Engineer: A lysine on the target, a rhodanese-like domain-containing protein, meets both acidic and aromatic side chains of our 76-residue minibinder.

The target sequence is MADIVSASDLKAKIDAGEDFVLLNALGAEQFAQMHIPGSVNIPTDEVGKRAEKEIPEKNKLIVTYCASELCKASPQAASTLESMGYTNVKEFKGGLKGWEGAGYKLEGTDAS

The starting binder is MSEKVKKMIKEIVENIPGEELKKEFIELVKLYKEYSHKGSEESRRMAKKIRRKLLLFYVVKPEELEELLREVEKEN

In silico complex, binder last:
């Protein structure tokens, strides 16, 4: 089970320029439309295929998220990463909805 | 809203957990209706944003949502 990151904690990490992977687990089209600043995109069903090449350090902090607390893509991506030996995986469960609801800005073609 | 649209909403929100989220979904559908009928370019942009939020934030089936929104656009 991955630990949980709050919106304020995630904002602080981004603002501080911390070296971590913010992983958007949605499809590429949804990512292009809306995402949290600094995100990389690996759709959940592609994590098993892409993660080792794109995130080679197994001890790197990875924070996964998707659209909202209802979205299953993020916990599934986190679970897959843990099964592959990633040792520092966390979730931001609020996702895009929680980020926007906390008053933080999204990026993408539909962010404004 | 028509009885047809109310039935479609009921079926979609059945899979949304919690009365608060169901109410949010319904209020956004009402807001979508208002913007889709105003005719201005700004209103169309707002309707598109609401459509995407409805699809992404509540994890609804795309086909069911699109059918609902088409029916909502037909109503006066």
């Amino acid at each position: 089970m991955a630990d949980i990151v709050s919106a304020s904690d995630l904002k602080a990490k981004i603002d501080a320029g911390e070296d971590f992977v913010l992983l958007n687990a949605l499809g590429a089209e949804q990512f292009a439309q809306m995402h949290i600043p600094g995100s990389v995109n690996i759709p959940t069903d592609e994590v098993g295929k892409r993660a080792e090449k794109e995130i080679p350090e197994k001890n790197k902090l990875i924070v996964t998220y998707c659209a909202s607390e209802l979205c299953k893509a993020s916990p599934q991506a986190a679970s897959t990463l843990e099964s592959m030996g990633y040792t520092n995986v966390k979730e931001f469960k609020g996702g895009l909805k929680g980020w926007e609801g906390a008053g933080y800005k999204l990026e993408g073609t539909d962010a404004s | 809203m028509s009885e047809k649209v109310k039935k479609m909403i009921k079926e979609i929100v059945e899979n949304i957990p919690g009365e608060e989220l169901k109410k949010e979904f319904i209020e956004l559908v009402k807001l979508y209706k208002e913007y889709s009928h105003k005719g201005s370019e700004e209103s169309r942009r707002m309707a598109k944003k609401i459509r995407r939020k409805l699809l992404l934030f509540y994890v609804v089936k795309p086909e069911e949502l699109e059918e609902l929104l088409r029916e909502v656009e037909k109503e006066n």

Analyst: All structures and binding effects here are computed, and only experiments could confirm them. Each variant is compared with the parent sequence, the best design so far.

Engineer: What does Y58S do in the binder's third helix?

Analyst: It scores far below the parent sequence. Tyr58 lies against that lysine, target Lys97, and with serine no reliable complex is predicted. The ring probably covers the lysine's hydrocarbon stem, which serine is too small to do.

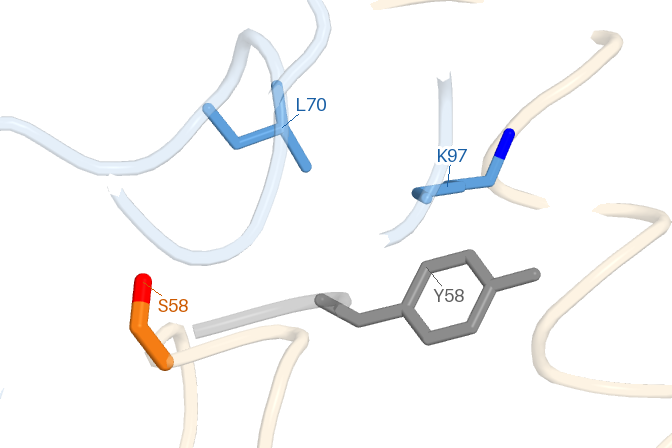
Y58S is overlaid on the earlier pose near target Leu70 and Lys97, with the old side chain gray, the new orange and target residues blue. Dashes in these pictures mark polar contacts in a single prediction; some don't hold up in repeat predictions, and the text doesn't count them.

Engineer: And V59Y, in the following loop?

Analyst: Predicted affinity is lower. Binder Val59 rests on target Leu70, whereas tyrosine leaves the binding mode uncertain. A rigid ring may fit poorly beside that leucine.

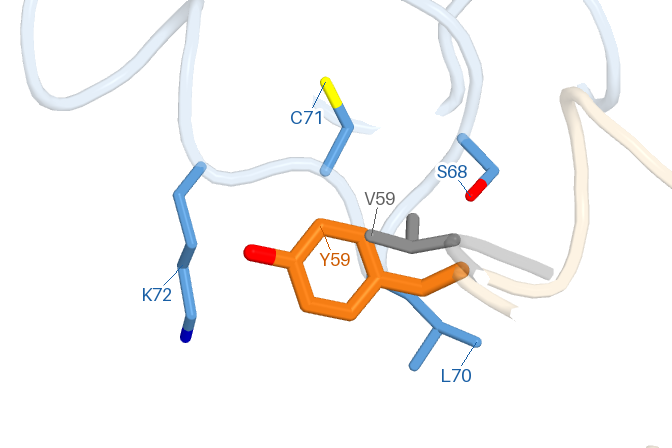
V59Y is shown with target Ser68, Leu70, Cys71 and Lys72.

Engineer: How does P17A/L21F/E24G/L56F fare?

Analyst: It is a much poorer predicted binder. In the parent sequence, loop residue Pro17 and second-helix Leu21 touch target Leu70, Glu24 forms a salt bridge with target Lys97, and Leu56 meets target Gln30. The variant has no dependable placement, and the blame cannot be divided.

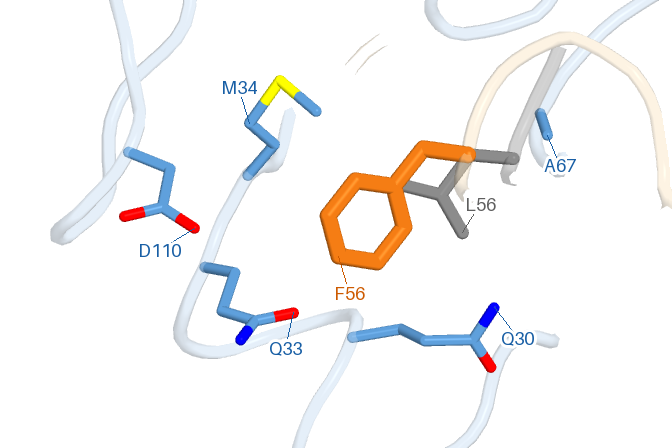
L56F appears among target Gln30, Gln33, Met34 and Ala67.

Engineer: What about V59M?

Analyst: It scores above the start and becomes the parent sequence. Like valine, Met59 contacts target Leu70. Its flexible, nonpolar chain may adapt to that surface better than short valine or rigid tyrosine.

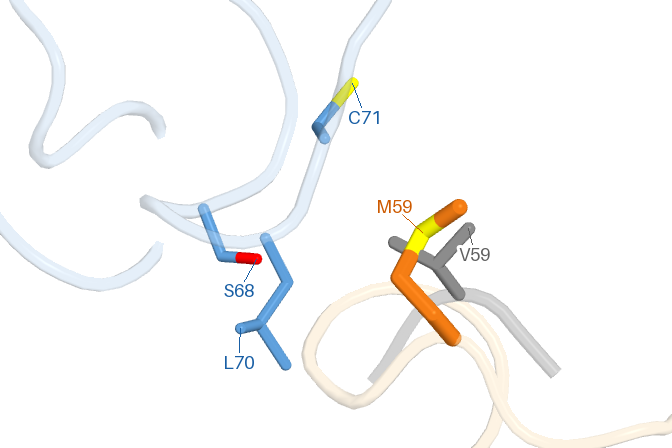
V59M is drawn beside target Ser68, Leu70 and Cys71.

Engineer: What happens with K49R/K53E/L56I/Y58W, all in the third helix?

Analyst: Predicted affinity is far lower, with no convincing complex. Beforehand, binder Lys49 hydrogen-bonds to the backbone of target Ser112, while Lys53, Leu56 and Tyr58 meet target Glu100, Ala67 and Lys97 respectively. K53E could turn a salt bridge into repulsion, though it is not tested alone.

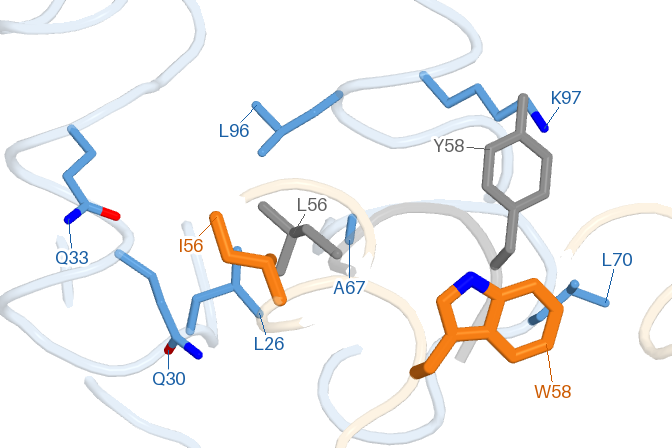
L56I and Y58W are shown with target Leu26, Ala67, Leu70 and Lys97.

Engineer: And I16L/R52Y?

Analyst: This is a better predicted binder, and both changes carry forward. Binder residue 52 trades its salt bridge with target Asp110 for a hydrogen bond to Gln33, still lying against both. In the binder's loop, Leu16 grazes target Leu70, where isoleucine had no lasting contact, and Lys49 loses its bond to target Ser112. Either change could supply the gain.

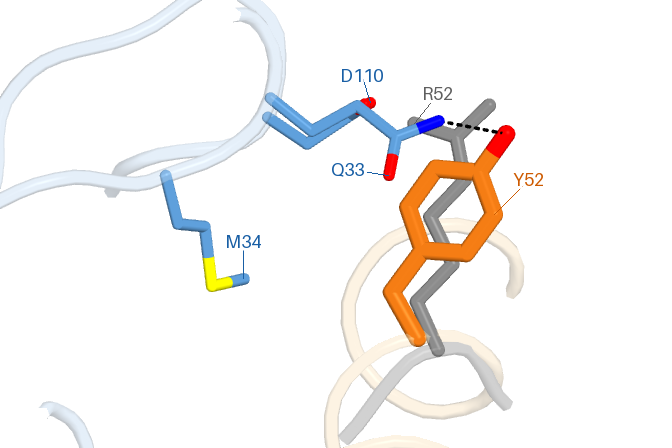
R52Y appears beside target Gln33, Met34 and Asp110.

Engineer: What does F57Y do in the third helix?

Analyst: It scores about level, so the parent sequence stays. Either ring sits against target Leu96 and Lys97, with a backbone hydrogen bond to target Ser68. The new hydroxyl also bonds to target Glu100, perhaps just repaying the cost of shedding water.

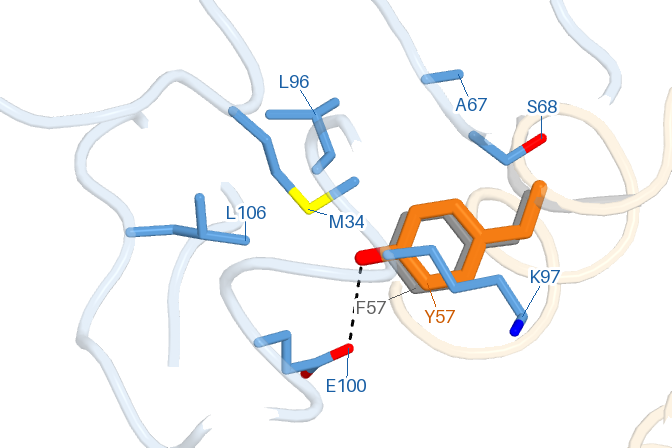
F57Y is shown with target Ser68, Leu96, Lys97 and Glu100.

Engineer: How about L16M/Y52N/F57L/Y58A?

Analyst: By the score it is far inferior, and its position on the target is unresolved. Besides altering the lightly engaged Leu16, it strips the binder of rings facing target Gln33, Asp110, Leu96 and Lys97. Losing the ring at 58 may be enough, judging from Y58S.

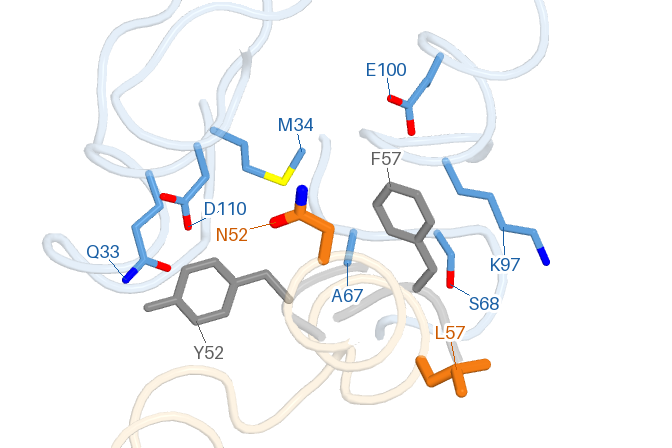
Y52N and F57L are drawn with target Gln33, Ser68, Lys97 and Asp110.

Engineer: Where does E24Y/K48S/L56I land?

Analyst: Far below the parent sequence, without a trustworthy complex. Binder Lys48 only brushes target Asp110, as Leu56 does target Gln30, Ala67 and Ser68. Removing Glu24's charge pairing with target Lys97 may matter, as may placing beta-branched isoleucine in a helix.

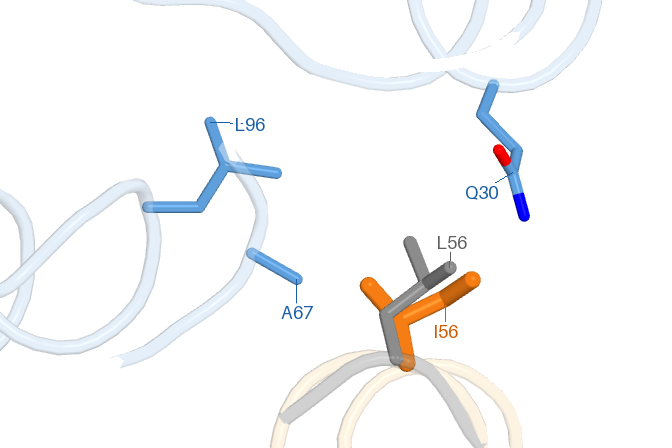
L56I appears near target Gln30, Ala67 and Leu96.

Engineer: And E24D/L56P/F57L?

Analyst: Predicted affinity is much lower, and no clear docking emerges. Aspartate shortens the reach toward target Lys97, leucine offers target Leu96 less surface than phenylalanine, and proline may distort the binder backbone that bonds to target Ser68. Any of these could contribute.

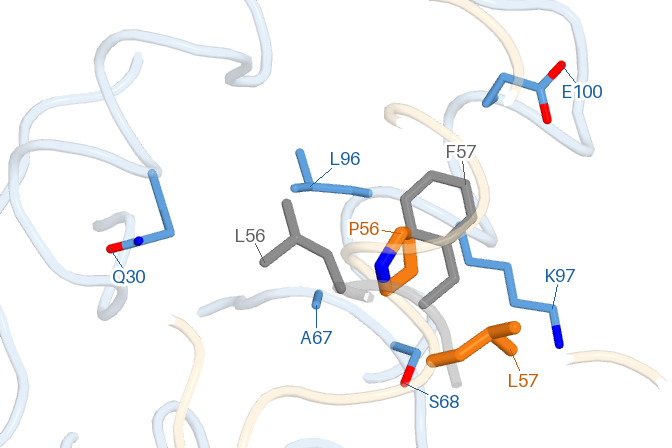
F57L and L56P are shown with target Gln30, Ser68, Leu96 and Lys97.

Engineer: What comes of L21I/Y52R/F57Y/Y58F?

Analyst: It is superior by the score and becomes the parent sequence. Binder Arg52 regains the salt bridge to target Asp110, Tyr57 bonds to target Glu100, and Phe58 keeps a ring on target Lys97. Residue 21 shifts from target Leu70 to Glu69. Elsewhere, binder Lys49 and Lys53 gain contact with target Asp110 and Met34 respectively, although Met59 leaves target Cys71 and Glu24 nears the like-charged Glu69. The gain belongs to the combination, since F57Y alone is neutral.

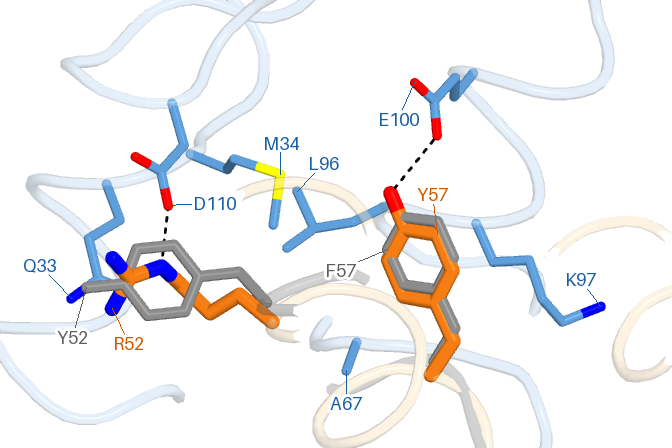
F57Y and Y52R appear with target Gln33, Lys97, Glu100 and Asp110.

Engineer: How does P17L/I21L/E24M/R52Y compare?

Analyst: It is a far poorer predicted binder, with no settled placement. It removes the salt bridges to target Lys97 and Asp110 and alters the residues touching target Leu70 and Glu69. Binder Leu21 and Tyr52 are tolerated in an earlier parent sequence, so suspicion leans toward P17L and E24M.

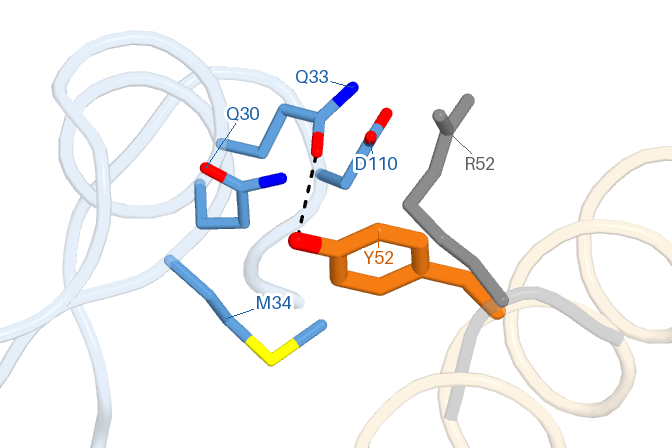
R52Y is drawn with target Gln30, Gln33, Met34 and Asp110.

Engineer: What about M59G?

Analyst: It scores far below the parent sequence, and the complex becomes uncertain. Glycine has no side chain to replace methionine against target Leu70, and it may also loosen the binder's loop.

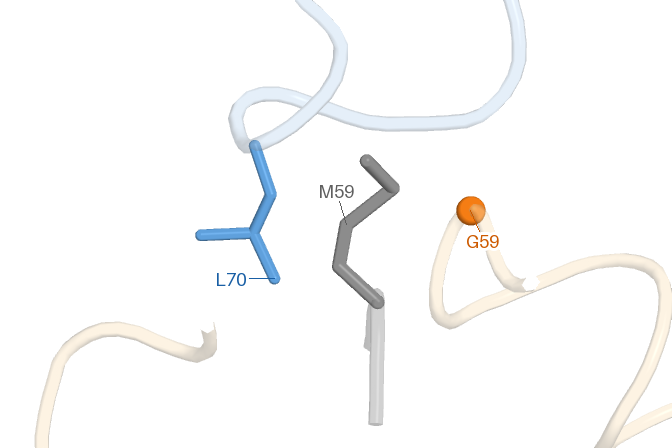
M59G is shown beside target Leu70.

Engineer: And L16F/K53R/F58Y?

Analyst: Predicted affinity is essentially unchanged, so these are not kept. Binder Arg53 retains the salt bridge to target Glu100 and swaps contact with target Met34 for hydrogen bonds to the backbone of Asp110 and Ala111. Binder Tyr58 still covers target Lys97, while residue 16 loses its faint touch on target Leu70. Extra hydrogen bonds need not improve a design.

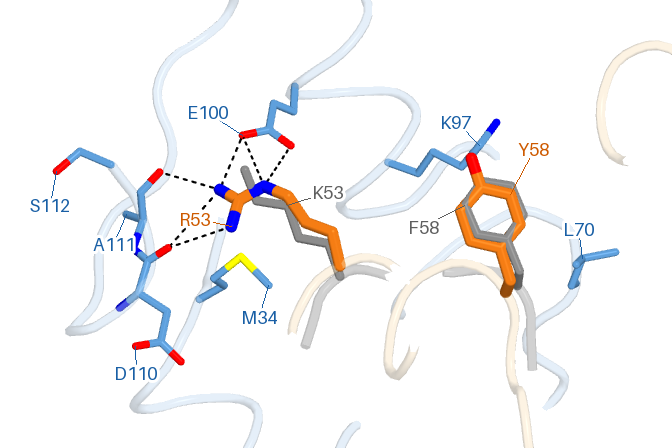
K53R and F58Y appear with target Lys97, Glu100, Asp110 and Ala111.

Engineer: What does L16F/P17E/E24I/R52Q give?

Analyst: A variant far inferior by the score, lacking a credible binding mode. Neutral replacements cannot keep the salt bridges to target Lys97 and Asp110, and P17E puts a charge where proline meets nonpolar target Leu70. Each is a plausible cost.

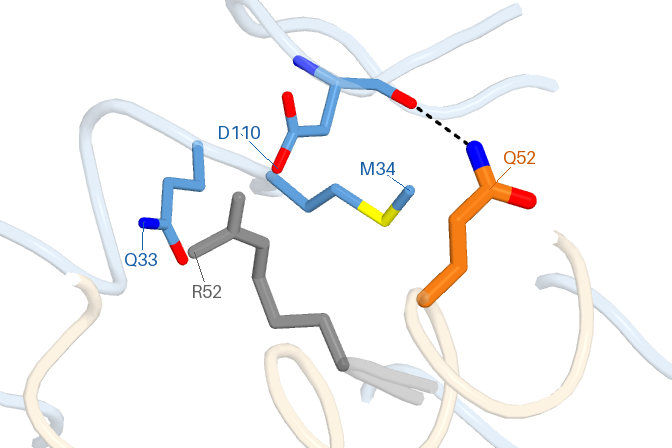
R52Q is shown near target Gln33, Met34 and Asp110.

Engineer: How about P17Y/K48R/M59W?

Analyst: Predicted affinity is far lower, and the binder cannot be placed reliably. Its Lys48 has no stable partner, but Pro17 and Met59 both touch target Leu70. Large rings may crowd that spot, consistent with V59Y.

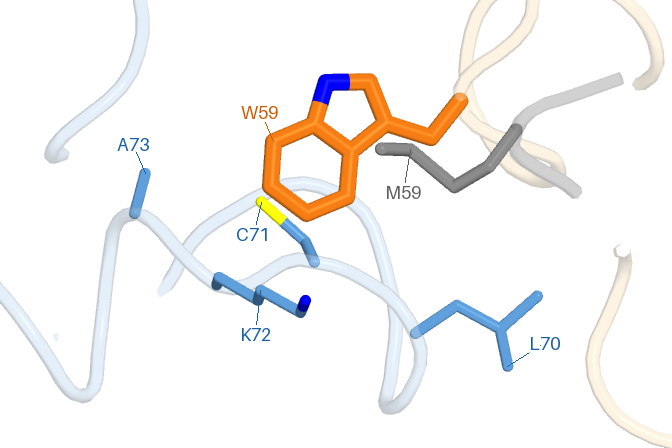
M59W is drawn with target Leu70, Cys71, Lys72 and Ala73.

Engineer: And L54I/K61E/E66N?

Analyst: It scores above the parent sequence and is kept. These positions, in the binder's third helix, following loop and fourth helix, make no persistent target contact before or after, and Met59 loses its contact with target Leu70. The contacts do not explain the gain.

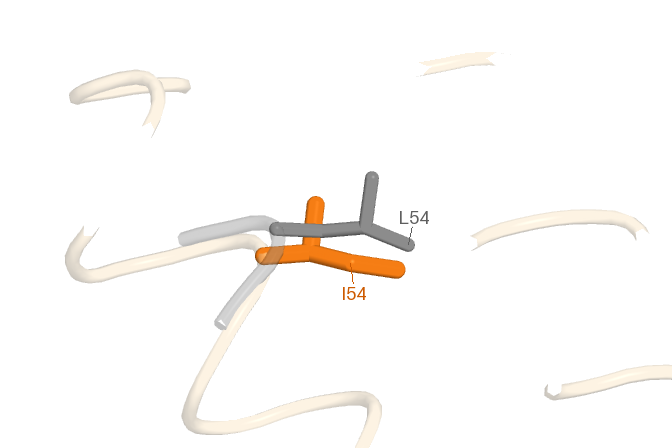
L54I is shown with no target residue close enough to draw.

Engineer: Which design is best overall?

Analyst: That variant, a far better predicted binder than the start. It carries I16L/L21I/L54I/F57Y/Y58F/V59M/K61E/E66N.

Its sequence is MSEKVKKMIKEIVENLPGEEIKKEFIELVKLYKEYSHKGSEESRRMAKKIRRKILLYFMVEPEELNELLREVEKEN

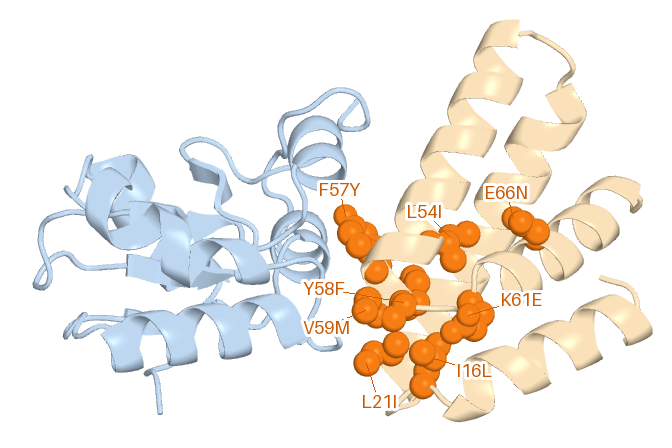
The final complex shows the target in pale blue and the binder in pale orange, with side chains that differ from the start as orange spheres.

Engineer: So what does this target want from a binder?

Analyst: The predictions favor phenylalanine or tyrosine at binder positions 57 and 58, over target Leu96 and Lys97. Around them they favor complementary charges: binder Glu24 for target Lys97, lysine or arginine at 53 for target Glu100, and Arg52 for target Asp110, though tyrosine also serves there. Methionine is the preferred residue tried at 59, even though its contact with target Leu70 does not persist.

They also favor keeping Pro17 against target Leu70 and Leu56 against target Leu26 and Ala67, although these, like the charged positions, are only changed in combinations. They disfavor a small residue at 58, glycine or large rings at 59, and combinations that strip the central rings or break the charge pairing with target Lys97 and Glu100.